# Binding an acid-edged surface on a response regulator

How can a protein cover a greasy patch when acidic side chains crowd its edges? Burying hydrocarbon is favorable, but taking water from a carboxylate is costly unless a polar partner replaces it. That was the problem posed by a site on a two-component response regulator from Rhodobacterales.

The target, possibly a single domain of that protein, had this sequence: MKILFVDNEEDIVSLVEIALEIEDDIDLTTATSGTVGFELIDATEFDGFVFDLMMPEPDGRAMLGRVRGSALNRDKPVIMCTAKAEASAADDLRRAGATAVIAKPFDPLSFATTIRQLIKAA

The starting minibinder had 94 residues: MSVEEIREAIIEAADELIREYAGKDGSFESKRKGDNVRYEVGLTDEERDRIVEKLAEEFPDFKLTPFKFPEGLVIIMRNKKNPKEKLTKLFIRQ

Modelled complex:
Amino acid sequence: MKILFVDNEEDIVSLVEIALEIEDDIDLTTATSGTVGFELIDATEFDGFVFDLMMPEPDGRAMLGRVRGSALNRDKPVIMCTAKAEASAADDLRRAGATAVIAKPFDPLSFATTIRQLIKAA
Amino acid sequence: MSVEEIREAIIEAADELIREYAGKDGSFESKRKGDNVRYEVGLTDEERDRIVEKLAEEFPDFKLTPFKFPEGLVIIMRNKKNPKEKLTKLFIRQ
Repeated sequence: MKILFVDNEEDIVSLVEIALEIEDDIDLTTATSGTVGFELIDATEFDGFVFDLMMPEPDGRAMLGRVRGSALNRDKPVIMCTAKAEASAADDLRRAGATAVIAKPFDPLSFATTIRQLIKAA
Repeated sequence: MSVEEIREAIIEAADELIREYAGKDGSFESKRKGDNVRYEVGLTDEERDRIVEKLAEEFPDFKLTPFKFPEGLVIIMRNKKNPKEKLTKLFIRQ
């Protein structure tokens, strides 16, 4: 299962890396900017995407749009990560094409299971 | 010292500290992949806090960022001089 995770906070990326990279069935790619995210979305086919919503532009919403416009990735599941205060935008994100919206902070013990369930259900 | 040599020194220090608290049966499971190490060992919150303190003392050139969870602790270690460089991530699972 090939996953792209993008969040501009290096500590969050590191937390996700230890939660997911040690899982034998997950092939994790990470980025700390939307610019790198765009390059990866354009160049590589993934099984699913996880984007932080609130980032410097290109932000999570821009990356969601990039996935949905991509010939390689347009139908793949996209999970949006957001702080608790931004969760009120979940319906708007789903209308924009998000598969699911999850809150931060996340528990590394359960994160891999959550990602697998959301990617498989899509 | 190379990044790999420093990483091994951090892992050796963590292993020694965990073994000290794991007791006479001293057994714990660990799994390594790249710069990540996951330890399967039942430690108290106080013991996990002590490990963070001891690693911070032993590696003063590194910033330690602990993330505490009900069933474990993740420690992210970064070189203060080059914080974008991935060095070592320790996951102590209860």

Every structure and binding verdict here came from computation, not experiment. Each variant was built on the working design, meaning the best so far, and compared with it.

## The binder's sheet and the target's helix

The first variant, V3A+K31G+G72S+I76V, came out ahead in the prediction and became the working design. The start had no reliable placement on the target. Now, on binder strand 4, S72 rested against target L109 and V76 against target D11 and S14. Binder A3 and G31 made no lasting contact, though they might have influenced the fold, so no single swap could take the credit.

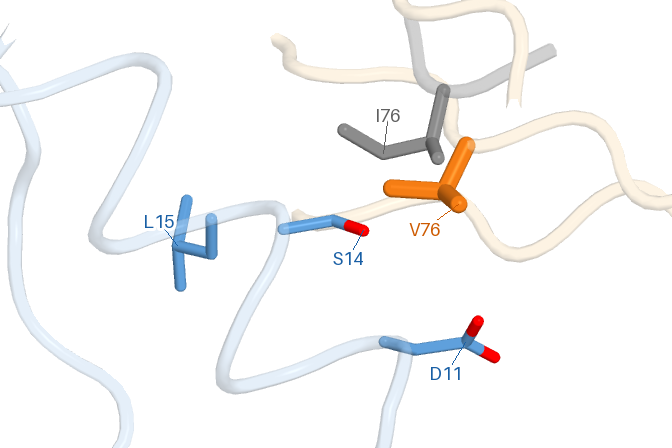
I76V is shown near target D11, S14 and L15, with the old side chain gray, the new one orange and target residues blue. The close-ups each come from a single predicted structure, whose polar contacts are dashed; the text follows the consensus of the predictions, so the two can differ.

With N36I+R38Y+T65R+S72L, predicted binding was greatly reduced, and the binder lost its defined placement. In the working design, binder N36 had hydrogen-bonded to target E21, while binder R38 had formed a salt bridge with that glutamate and a hydrogen bond to the backbone of target I18. Isoleucine and tyrosine probably served the acid poorly, but the binder's contacts with target D11 and L109 were altered too.

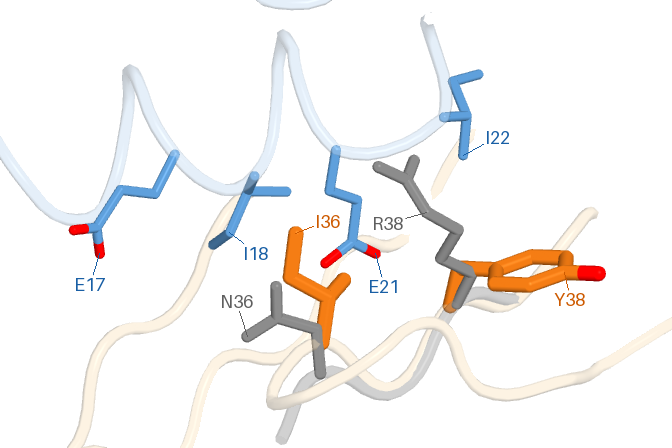
N36I+R38Y is laid onto the earlier pose beside target E17, I18, E21 and I22.

## The proline-rich loop and its surroundings

F69N alone was predicted to destabilize the complex severely. The phenylalanine, on binder strand 3, had nestled against target L15 and the loop of P105, F106, D107 and P108. Asparagine left no convincing complex, presumably because a small polar amide could not cover that largely nonpolar surface.

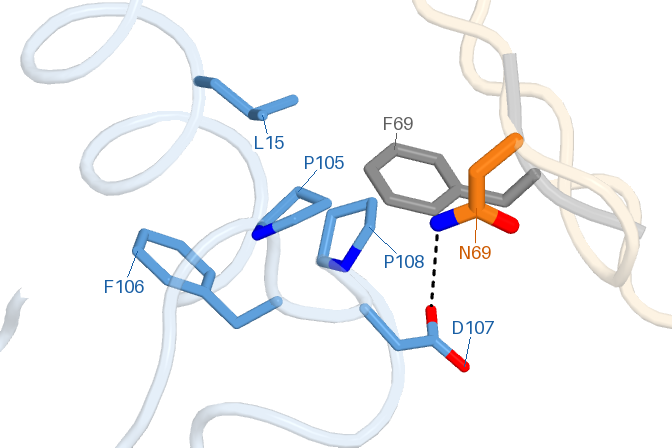
F69N is shown with target L15 and the loop from P105 to P108.

R38S+T65K+F69Y+E71K came out far behind in the prediction, without a settled binding mode. Tyrosine kept a ring at binder position 69, but the variant removed the arginine paired with target E21 and the threonine hydrogen-bonded to target D11. Binder E71 had only grazed target L109. Whether the ring could tolerate a hydroxyl remained open.

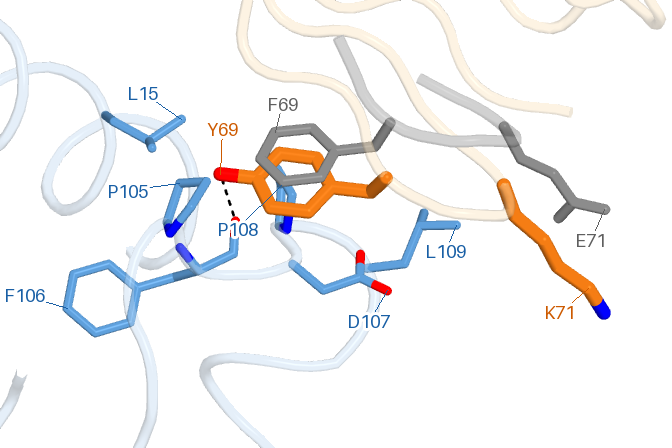
F69Y+E71K appears beside target L15 and residues P105 to L109.

N36H+R38W+S72F+V76N was expected to reduce affinity sharply. Rings replaced binder N36 and R38, both polar partners of target E21, as well as the small serine beside target L109. The valine lying against target D11 and S14 became polar. Crowding and lost charge pairing were plausible causes, though no dependable structure emerged to distinguish them.

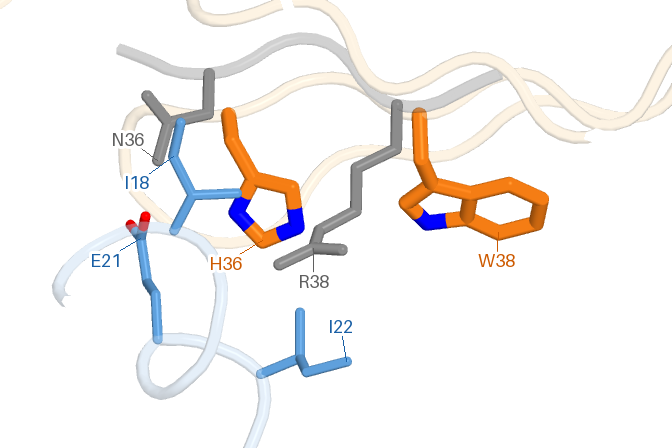
N36H+R38W is drawn with target I18, E21 and I22.

The single swap F91V was predicted to be very harmful. From binder strand 5, the phenylalanine had spanned target I18 on the helix and P108 and L109 on the loop. With valine the docking became uncertain, suggesting that nonpolar character was insufficient and that reach mattered in this arrangement.

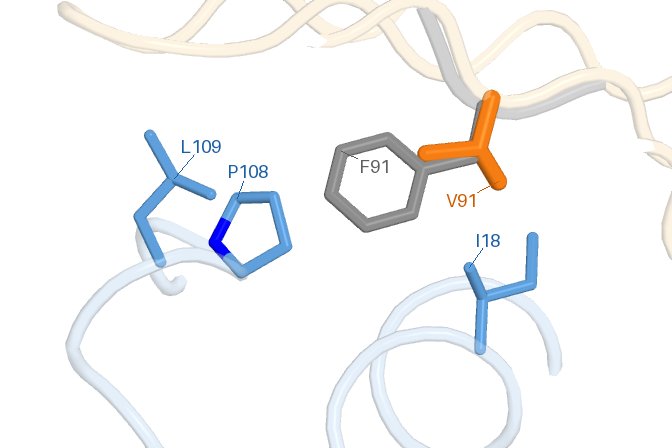
F91V is laid onto the earlier pose near target I18, P108 and L109.

## The acidic ends and the nonpolar middle

R38Y+E71S+V76L+R93E fell behind in the prediction. It gave up the salt bridge to target E21, enlarged the side chain over target D11 and S14, and replaced binder R93, which had leaned on target L109. Removing arginines near an acidic surface may have hurt, but the new contacts could not be reliably placed.

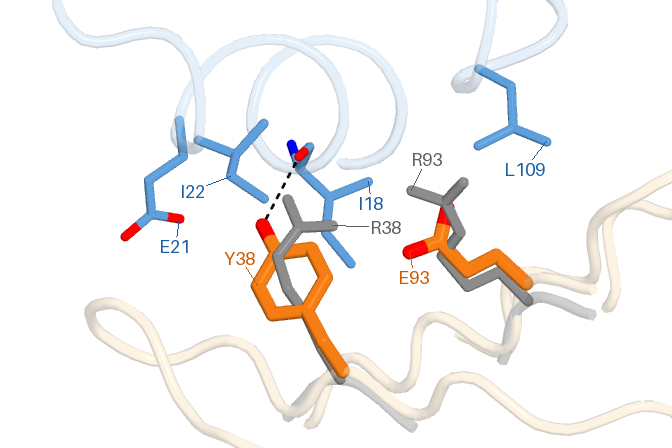
R38Y+R93E is shown with target I18, E21, I22 and L109.

Predicted binding dropped steeply with K33F+R38Y+F67W+V74W, and no clear pose survived. Binder F67 had fitted against target D11, I12 and L15, and binder V74 against target L15 and I18. Tryptophans may have overfilled that space. Meanwhile, target E21 lost the positive charges of binder K33 and R38, an equally reasonable explanation.

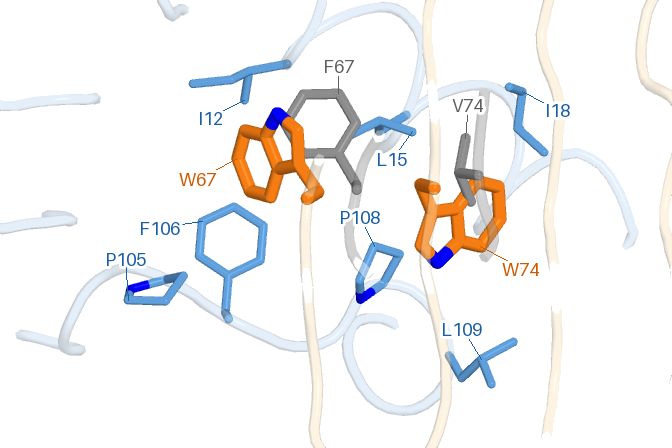
F67W+V74W appears among target I12, L15, I18, P105, F106, P108 and L109.

F69I+R78M+K89H was predicted to be strongly destabilizing and left the binder without a trustworthy position. Binder R78 had formed salt bridges with target E10 and D11, and binder K89 with target E17. Neither methionine nor a mostly neutral histidine was likely to replace those charges. Isoleucine also offered the target's loop a branched shape in place of a flat ring.

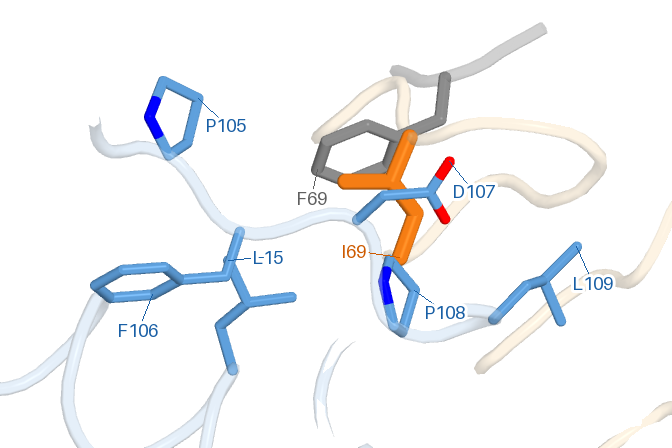
F69I is laid onto the earlier pose against target L15 and residues P105 to L109.

## The polar rim

N36S was predicted to be helpful, and it joined the working design. The asparagine had pressed against target I18 and E21 while hydrogen-bonding to the glutamate. Serine kept the hydrogen bond and shed the packing. Perhaps the shorter side chain satisfied the acid with less crowding.

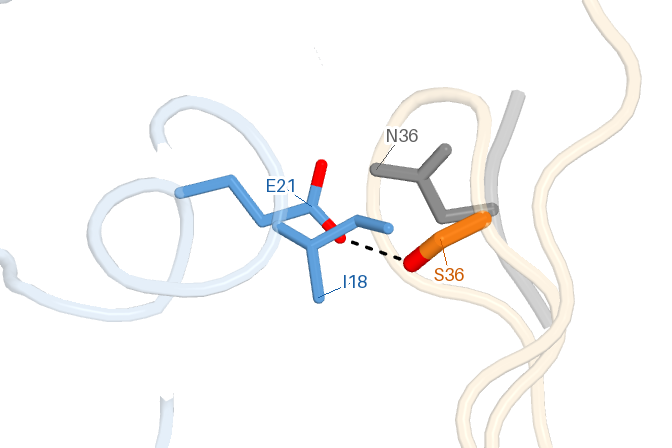
N36S is shown beside target I18 and E21.

For K33H+S36N+S72K, predicted binding was much reduced, and the pose became unreliable. This variant undid the preceding swap, removed a lysine lying against target E21, and put a long, charged side chain where serine had met target L109. Since binder N36 had supported a defined complex earlier, the reversal alone seemed unlikely to explain the loss.

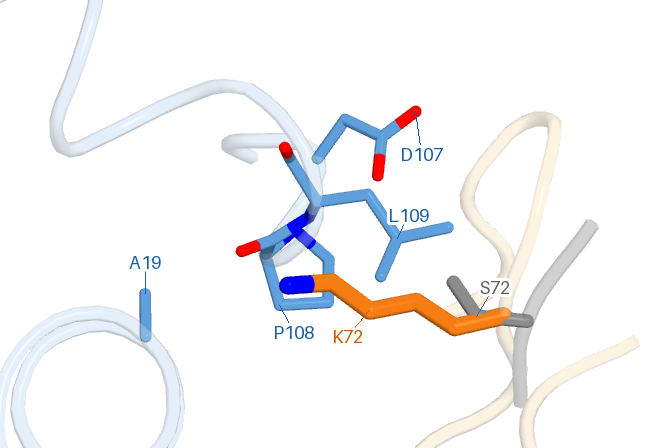
S72K is laid onto the earlier pose near target A19, D107, P108 and L109.

T65Y, on its own, was expected to reduce affinity greatly. The threonine had sat against target D11 and hydrogen-bonded to it. Tyrosine also offered a hydroxyl, but at the far end of a rigid ring, probably too distant to make the same bond. No well-defined complex remained.

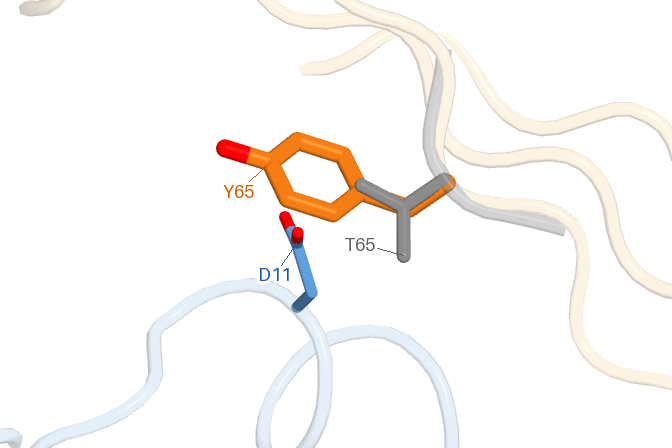
T65Y is laid onto the earlier pose next to target D11.

## The binder's helix and a nearby loop

E12R was predicted to be harmless, with binding essentially unchanged, and it was not carried forward. Neither side chain on the binder's first helix made steady contact with the target. Adding positive charge at this remote spot evidently did little, despite the target's acidity.

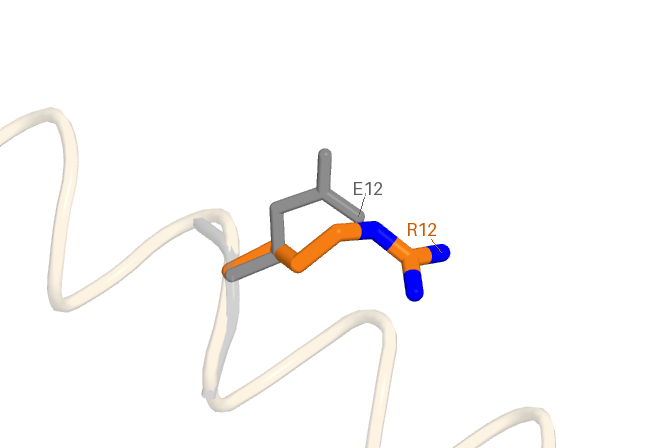
E12R is shown on the binder, with no target residue close enough to draw.

G34R came out far ahead in the prediction and entered the working design. Neither the glycine nor the arginine in this binder loop touched the target consistently. Nearby, binder S36 gained contact with target I18, while binder R38 stopped packing against target E21 but kept its salt bridge. Those small shifts did not explain so large a gain. A less flexible loop or longer-range attraction to the target's acids might have contributed.

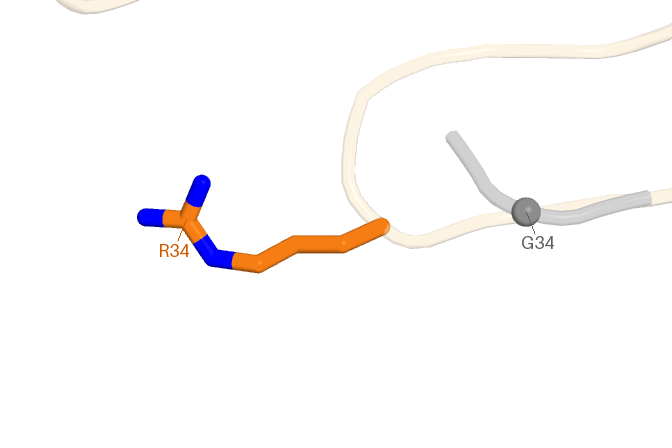
G34R is shown with the old binder laid onto the new pose and no target residue near enough to draw.

## The strands between target I18 and L109

V37K+R38Y+V74M+T88I was predicted to be highly harmful, yielding no credible docking. Binder V37 and T88 had lacked steady target contacts, whereas binder V74 had sat among target L15, I18 and P108. A longer methionine may have fitted poorly there, and the salt bridge from binder R38 to target E21 was again removed.

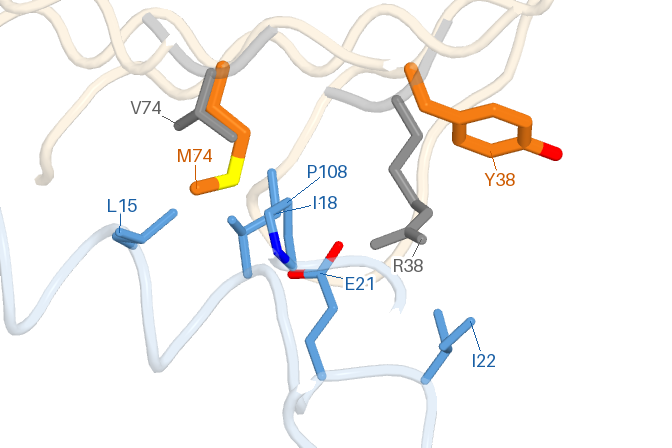
V74M+R38Y is laid onto the earlier pose with target L15, I18, E21, I22 and P108.

Predicted binding was improved by E85V+K89A+I92S, which became the working design. Binder position 85 stayed out of contact, and alanine at 89 only brushed target I18, as the lysine had by this stage. The new S92 lay against target L109, where isoleucine had made no steady contact. Strand 5 may have settled more comfortably, but the swaps were not tested separately.

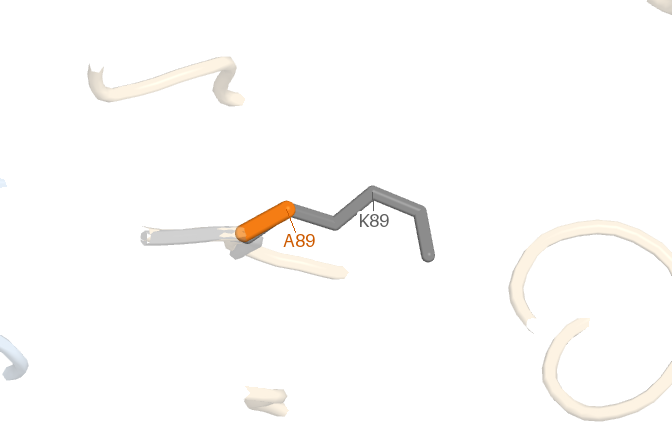
K89A is shown without target residues, none being close enough to draw.

K33Y+R38Y+F69L+E71Y came out behind in the prediction, although it retained a defined pose. Binder Y33 touched target E21 and I22. Binder Y38 kept the hydrogen bond to the backbone of target I18, but offered target E21 a hydrogen bond in place of a salt bridge. Binder L69 held the target's loop yet no longer reached L15. Binder Y71 merely skimmed target D107 and L109, and binder S72 gained a hydrogen bond to that aspartate. The added contacts apparently did not repay the lost charge and reach.

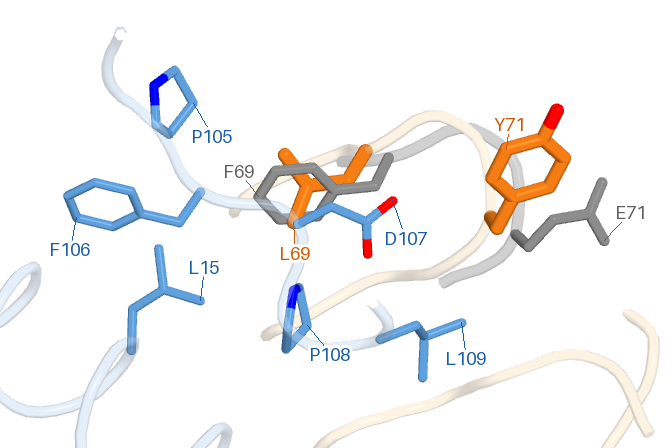
F69L+E71Y is drawn with target L15 and residues P105 to L109.

## The whole interface

The best design carried V3A+K31G+G34R+N36S+G72S+I76V+E85V+K89A+I92S. It finished far ahead of the start in the prediction, with a confidently modelled interface.

Its sequence was: MSAEEIREAIIEAADELIREYAGKDGSFESGRKRDSVRYEVGLTDEERDRIVEKLAEEFPDFKLTPFKFPESLVIVMRNKKNPKVKLTALFSRQ

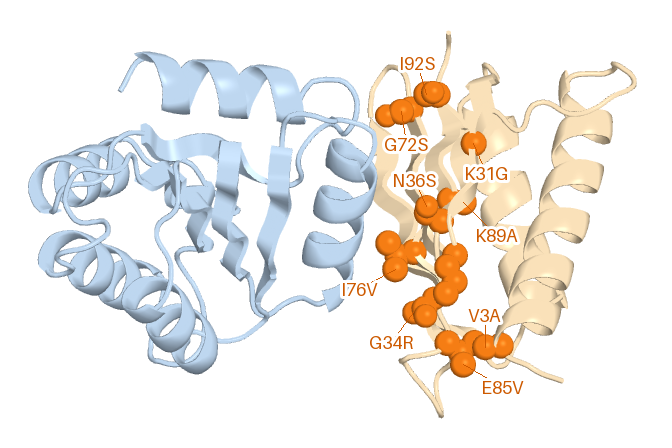
The final complex is shown with the target pale blue, the binder pale orange and side chains that differ from the start as orange spheres.

The predictions favored a sheet with a nonpolar middle. Binder F67 and F69 covered target I12, L15 and the proline-rich loop, with compact V74 and V76 alongside and small serines at 72 and 92 against target L109. On strand 5, binder T88 and L90 met target I18, and L90 also reached target P108. Binder F91 had covered that surface earlier, so the strand seemed to have shifted while keeping the patch covered.

Around that middle, the predictions favored positive charges and short hydrogen-bond donors. Binder R78 paired with target E10 and D11, binder K86 with target E17, and binder R38, flanked by K33, with target E21. The hydroxyls of binder T65 and S36 served target D11 and E21, respectively. Arginine at binder position 34 was strongly favored even without steady contact.

The clearest things to avoid, each tested alone, were a small polar residue at binder position 69, a bulky ring at 65, and a shorter side chain at 91 while it faced the target. Every variant that replaced R38 also lost ground, though always alongside other swaps. Overall, the predictions favored closely fitted hydrocarbon over the greasy patch and a charged or polar partner for each acid contacted along the helix.